# A nanobody against a Bacillaceae DUF370 protein

A loop glutamate stood out in this site on the DUF370 domain-containing protein from Bacillaceae, because both CDR2 and CDR3 of the starting nanobody converged on it. All structures and outcomes here were computed, and none was measured experimentally.

Target sequence: MYVHAGEDMMIRSNEIIAILERETVEYSQEIQKFLQHKEDLIINLSNGDFKSLIITQPHIYFSPIASSTLKKRLLDMKDHELMI

Starting nanobody: QVQLQESGGGLVQAGGSLRLSCAASGRTRPFMNMGWYRQAPGKEREFVATIGFFGGAKYADSVKGRFTISRDNAKNTVYLQMNSLKPEDTAVYYCAATDAVRGALREPPEDYDYWGQGTQVTVSS

Modelled complex:
């Protein structure tokens, strides 16, 4: 299953470790320190105005799509699987 | 319009220290990547240091352990602390910035979209 993360990028849903709101990252020194060690793995899918971070292995995506929207897409995919 | 303005250059004796600053204006959001480059007379512009959005950094081998890059995203400013300066560090130092799609720690100068005017650093023996 794949989630659209912006700029035609599709991310396999089972590779997603976390989806973070931009503001959560900006207010947490612990998350910023973690991301500091991962700077080479960042893929910027926004044009400088990102709304969320999608953490996978190995990449971290700066997405223009809100974290709530991405999370809702993942929950909807789960519900469709259960209806079978 | 986005503008980068360097400051802090000057004349210093070998073994001394300088701190360069580069402030960005015309934009409120921090750049994904900022860096420092230098060019001595008769040489090509060379990579010195780069820093990502979260403060991860890379350095040229020639400056590792002596130079420290840092940034203040609230002020949209990048710094270069230069310690243990040598005469071969003499150059014009340029600030650069970009929001490139891949890799927040970019070394090639052609990967940077915005450049400052440069500040002269002269290290006397």
């Amino acid at each position: 299953m794949y989630v659209h993360a912006g700029e035609d990028m599709m991310i396999r849903s089972n590779e997603i470790i976390a989806i973070l709101e931009r503001e959560t990252v900006e207010y947490s020194q612990e998350i910023q320190k973690f991301l500091q060690h991962k700077e080479d793995l960042i893929i910027n899918l926004s044009n400088g105005d990102f709304k969320s971070l999608i953490i996978t292995q190995p990449h971290i995506y700066f997405s223009p799509i809100a974290s709530s929207t991405l999370k809702k897409r993942l929950l909807d995919m789960k519900d469709h699987e259960l209806m079978i | 319009q986005v503008q980068l303005q360097e400051s802090g250059g000057g004349l210093v004796q070998a073994g001394g220290s300088l701190r360069l600053s580069c402030a960005a204006s015309g934009r409120t959001r921090p750049f994904m990547n900022m860096g420092w480059y230098r060019q001595a007379p008769g040489k090509e512009r060379e990579f010195v240091a780069t820093i990502g959005f979260f403060g991860g950094a890379k350095y040229a081998d020639s400056v590792k352990g002596r130079f420290t890059i840092s940034r203040d995203n609230a002020k949209n400013t990048v710094y270069l602390q230069m310690n243990s300066l040598k005469p071969e560090d003499t150059a014009v130092y340029y600030c650069a910035a970009t929001d490139a799609v891949r890799g927040a720690l970019r070394e090639p100068p052609e990967d940077y979209d915005y450049w400052g005017q440069g500040t002269q650093v002269t290290v006397s023996s």

Numbering is sequential along each chain and follows no antibody scheme. The glutamate was target E39. Beside it, binder F54 lay against a partly hydrophobic patch, while CDR1 reached target D49 and CDR3 paired with the target strand at I42 and N44.

## CDR2 and its neighbouring loops

The first candidate, carrying binder substitutions G52V and F54N, was predicted to bind far worse than the starting design. F54 had rested against target L35, I42 and F62, whereas G52 only grazed E39. No reliable pose emerged, but a small amide would plausibly cover that nonpolar surface poorly.

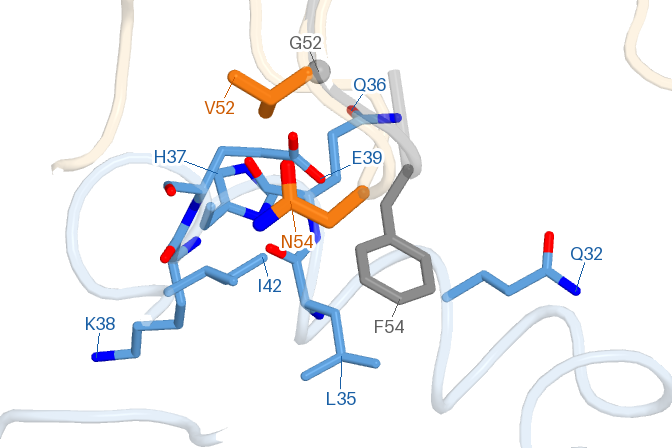
F54N and G52V are overlaid on the earlier pose, with old side chains gray, new ones orange and target residues, including L35, E39 and I42, blue. Dashes in these pictures mark polar contacts in a single prediction; the text counts only contacts that most of the models share.

For M32Y with G56S, predicted affinity fell relative to the running best. Binder M32 had leaned on target F62, and G56 had brushed Q36 and E39. The new placement was uncertain, though a rigid ring may fit less easily than flexible methionine.

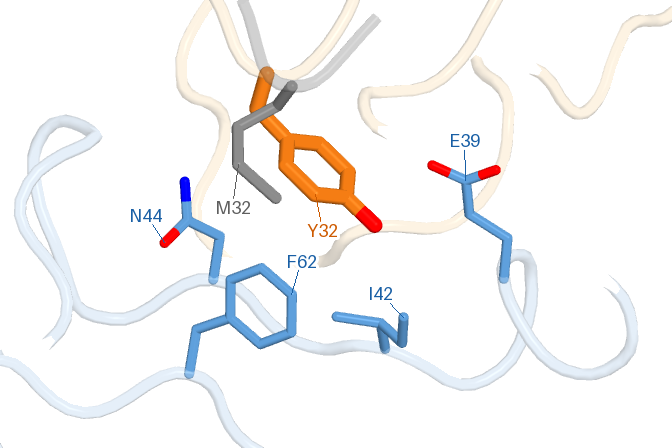
M32Y is shown with target E39, I42, N44 and F62.

The G52S and G103K candidate was modelled as a much weaker binder and had no dependable pose. Binder G103 had shared a backbone hydrogen bond with target I42. Lysine might have disturbed a geometry that suited glycine, although serine near target E39 could also have contributed.

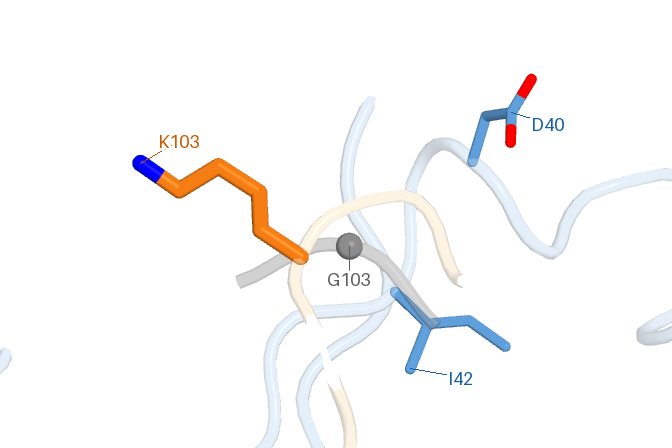
G103K is shown beside target D40 and I42.

With R29Y and F53V, the nanobody was expected to bind far worse. Binder R29 had formed a salt bridge with target D49, and F53 had lain against F50. Losing both a charge and a broad ring may explain why no convincing complex emerged.

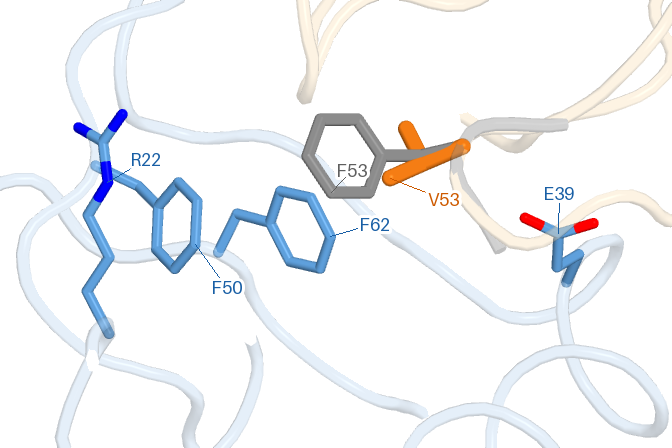
F53V appears with target R22, E39, F50 and F62.

For F54L with G56T, computed affinity dropped sharply, and the pose was unresolved. Binder G56 had made little contact, whereas F54 had reached from target V25 to F62. Leucine is hydrophobic too, but perhaps lacked the ring's breadth.

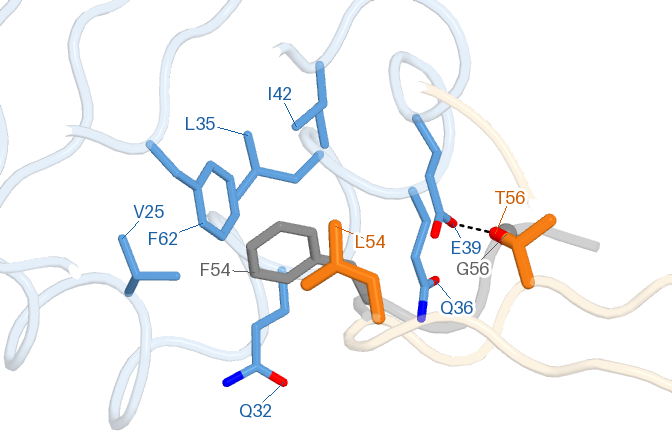
F54L and G56T are drawn with target V25, L35, E39 and F62.

The F54N and L105N candidate was a far weaker predicted binder. It put amides in place of the binder's aromatic anchor and of a leucine that had rested on target E39 and D40. Without a trustworthy pose, lost packing was only a likely explanation.

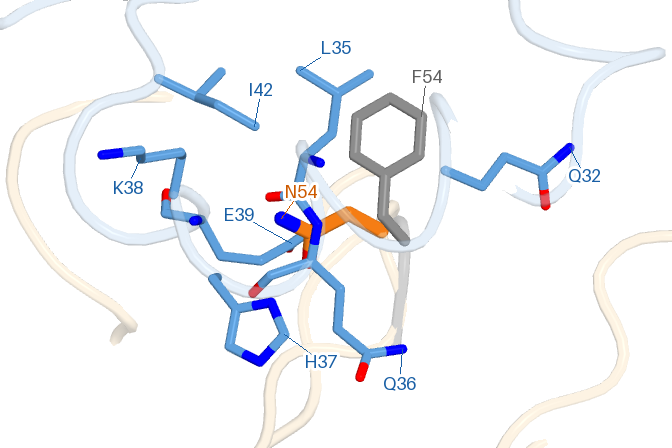
F54N is overlaid on the earlier pose near target L35, Q36, E39 and I42.

## CDR3 and the target strands

The M32T and R102F candidate was predicted to bind much worse and could not be placed reliably. Threonine may have been too short to keep binder M32's contact with target F62. Binder R102 had only skimmed target I42 and I43, so its contacts explained little.

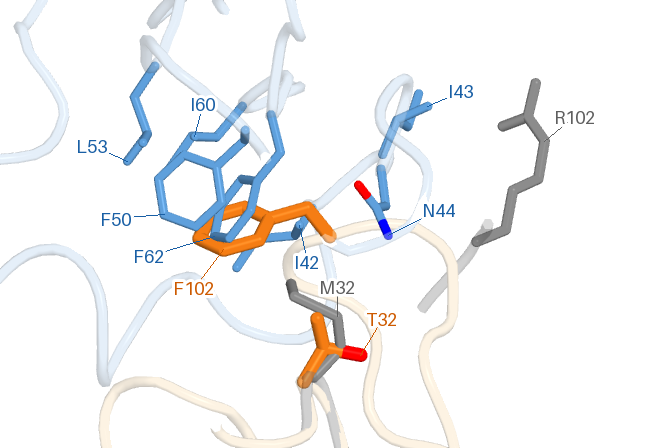
R102F and M32T are superposed on the earlier pose by target I42, I43 and F62.

For F54R, G56Q and V101T together, modelled affinity fell steeply, leaving no credible pose. Arginine would have brought charge to target L35 and I42, a plausible penalty. Any effect of glutamine near target E39, or of threonine where the binder backbone met N44, could not be separated out.

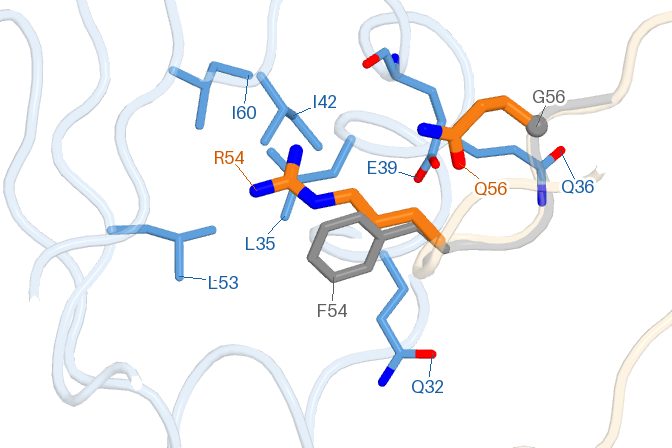
F54R and G56Q are laid onto the earlier pose near target L35, E39 and I42.

The F54R, D99N and L105H candidate was computed to be a much weaker binder. Binder D99 had bonded to target N44 through its backbone, which asparagine could also do. The pose was uncertain, but replacing the hydrophobic packing of binder F54 and L105 seemed the likelier cost.

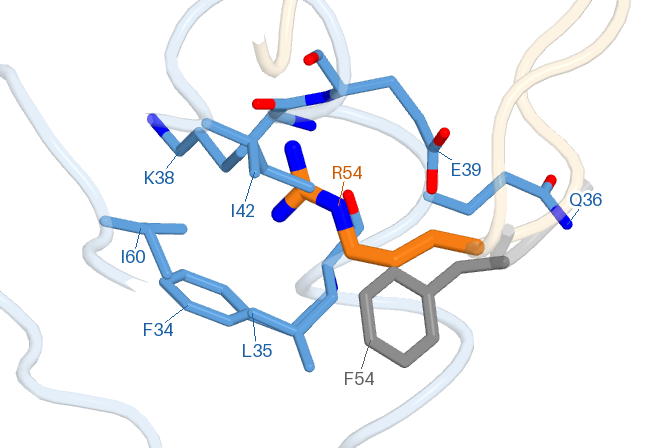
F54R is overlaid on the earlier pose among target L35, E39, I42 and I60.

## CDR1 and the target loop around F50

With R29S and G52A, the nanobody was predicted to bind better, and this became the running best. Binder R29 had paired with target D49 but also sat near the like charge of R22. Serine gave up that salt bridge, hydrogen-bonded to the backbone of target G48 and F50, and nestled against F50. Binder A52 pressed on target E39, which glycine had hardly reached.

Elsewhere, binder R27 gained packing and a hydrogen bond at target G48, and T28 bonded to D49. Binder F54 lost target V25, while D99 and A104 lost their backbone bonds to N44 and E39, respectively. Relieved repulsion and a closer CDR1 may have outweighed those losses, though neither substitution was tested alone.

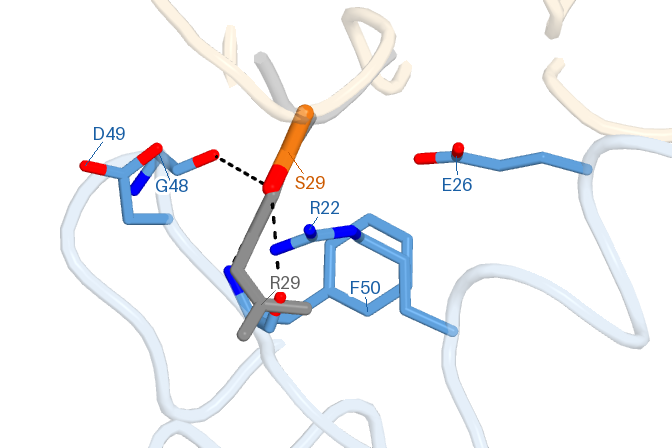
R29S is shown with target R22, G48, D49 and F50, with the old binder laid onto the new pose.

For S29I, F53I and D99E, predicted affinity fell far below the new running best, with no reliable placement. Isoleucine could not supply binder S29's hydroxyl bonds, and may have matched target F50 and F62 less well than F53's ring. Binder D99 had by then been marginal to the interface.

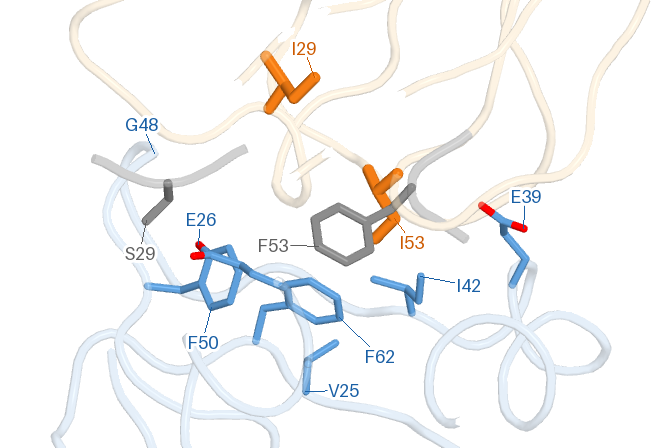
S29I and F53I are overlaid on the earlier pose by target G48, F50 and F62.

The R27Y, P30A and G103R candidate was modelled as a far weaker binder. Binder R27 had engaged target G48, P30 had rested on E26 and F50, and G103 had paired with I42. Both CDR1 and CDR3 may have changed shape, but the pose was too uncertain to tell.

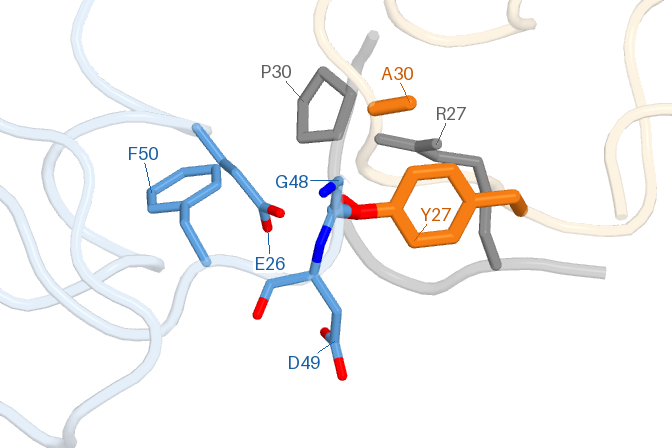
R27Y and P30A appear with target E26, G48, D49 and F50.

## Around target E39, N44 and D49

With G56T, A100P and V101T, the nanobody was expected to bind far better, and all three were carried forward. Binder T56 kept glycine's backbone bond to target E39 and added a side-chain hydrogen bond and packing, as a hydroxyl and methyl can against glutamate. Binder P100 made a backbone bond to target N44, which alanine had scarcely touched, while T101 retained valine's pairing there. Hydrogen bonds from binder S29 to target G48 and from F54 to Q36 were lost.

Proline may also have steadied CDR3, but the credit could not be divided. G56T had earlier accompanied F54L, which in hindsight cast suspicion on the leucine.

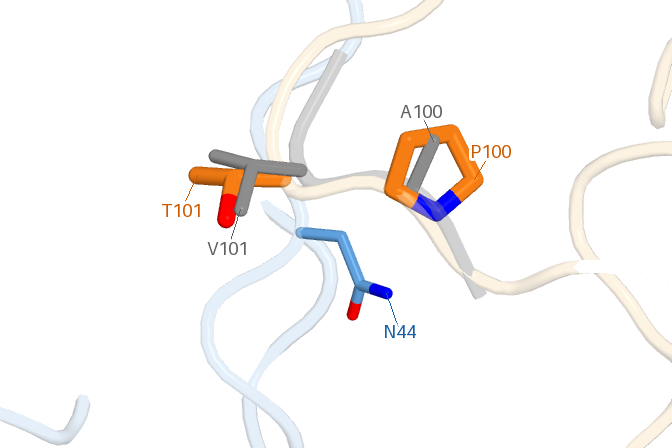
V101T and A100P are shown beside target N44.

For T28Q with P30N, computed affinity dropped far below the running best, and the pose was doubtful. Glutamine may have been too long for binder T28's hydrogen bond to target D49, while asparagine lacked the ring that had met target E26 and F50.

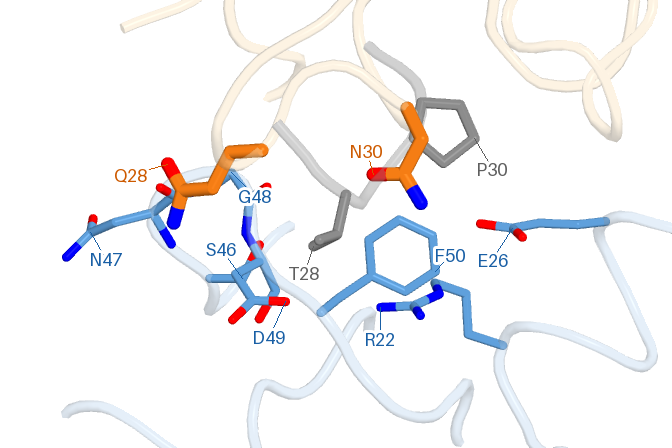
P30N and T28Q are superposed on the earlier pose near target E26, D49 and F50.

The A52G, T56G and T101P candidate was a weaker predicted binder. Both glycines only brushed target E39, giving up the packing and T56's hydrogen bonds, and binder G55 lost its backbone bond to target Q36. Binder P101 kept the pairing with target N44, so the contacts suggested that the cost lay in CDR2.

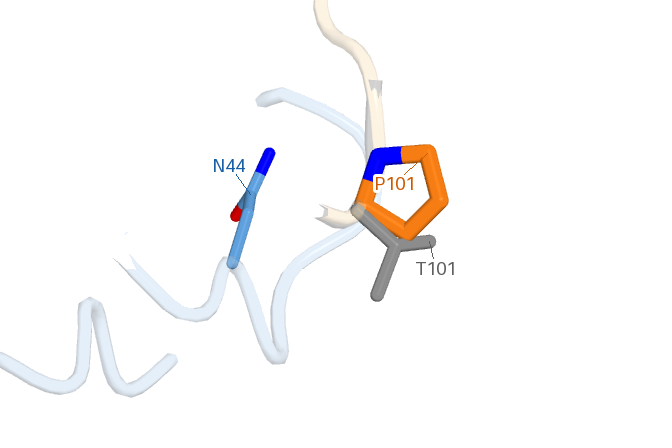
T101P is drawn with target N44.

## The aromatic surface at target F50 and F62

With S29K and P30N, the nanobody was predicted to bind much worse and had no dependable pose. Both original residues had touched target F50, with serine also bonding to its backbone. Lysine may additionally have restored the repulsion from target R22.

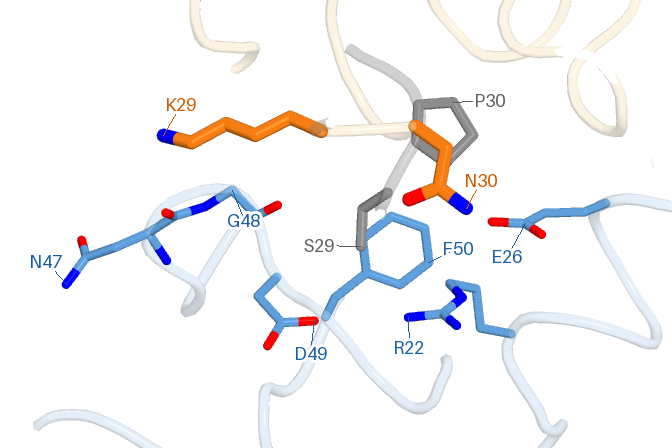
S29K and P30N are overlaid on the earlier pose by target R22, E26 and F50.

For P30K with F54N, modelled affinity fell sharply. Binder P30 had met target E26 and F50, and F54's contacts by then included L53 and I60. The placement was unreliable, plausibly because two nonpolar rings were removed together.

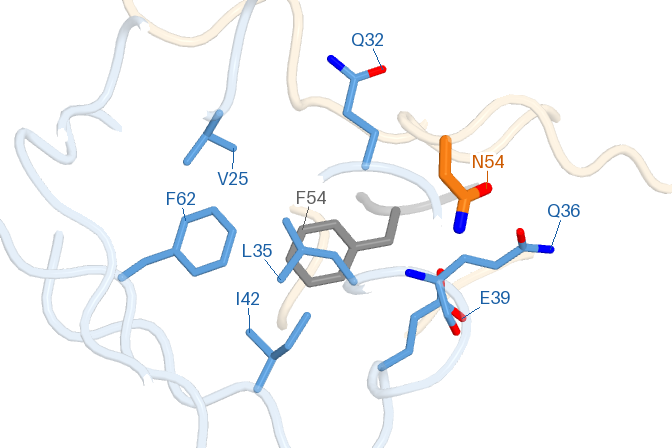
F54N appears among target L35, E39, I42 and F62.

The M32Y, F54L and T101L candidate was computed to be a far weaker binder, without a convincing pose. Binder M32 had fitted against target N44, F50 and F62, F54 had covered the adjoining patch, and T101 had paired with N44. Shape apparently mattered beyond hydrophobicity, though no single substitution could be blamed.

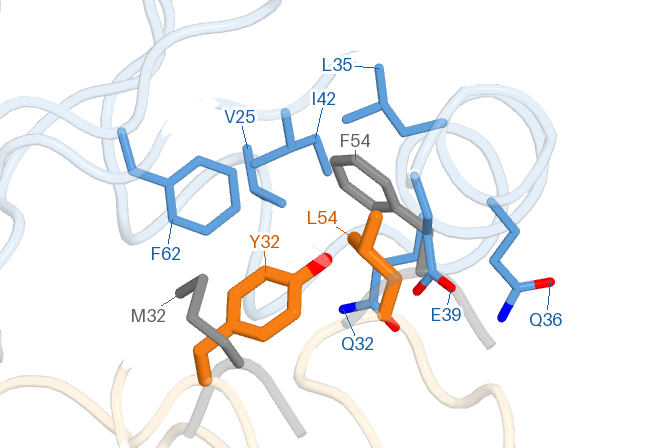
F54L and M32Y are shown with target L35, E39, I42 and F62.

## The whole interface

The overall best carried R29S, G52A, G56T, A100P and V101T. It was predicted to bind far better than the start, with a confidently modelled interface.

Final nanobody: QVQLQESGGGLVQAGGSLRLSCAASGRTSPFMNMGWYRQAPGKEREFVATIAFFGTAKYADSVKGRFTISRDNAKNTVYLQMNSLKPEDTAVYYCAATDPTRGALREPPEDYDYWGQGTQVTVSS

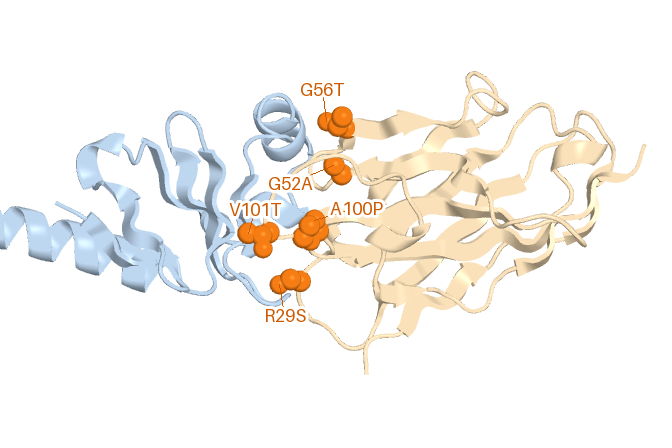
The final complex shows the target in pale blue, the binder in pale orange and side chains differing from the start as orange spheres.

The predictions favored a binder with F54 on target L35, I42 and F62, supported by aromatic F53 and flexible M32. Around target E39 they favored a small methyl at binder position 52 and a hydrogen-bonding threonine at 56. In CDR1, compact T28, S29 and P30 suited target D49 and F50, while in CDR3, P100, T101 and G103 offered backbone bonds to target N44 and I42.

Because substitutions always came in groups, these preferences remained inferences. Within that limit, the predictions argued against replacing binder F54 or P30, putting bulky or positive side chains at 29 or 103, and stripping away the contacts with target E39.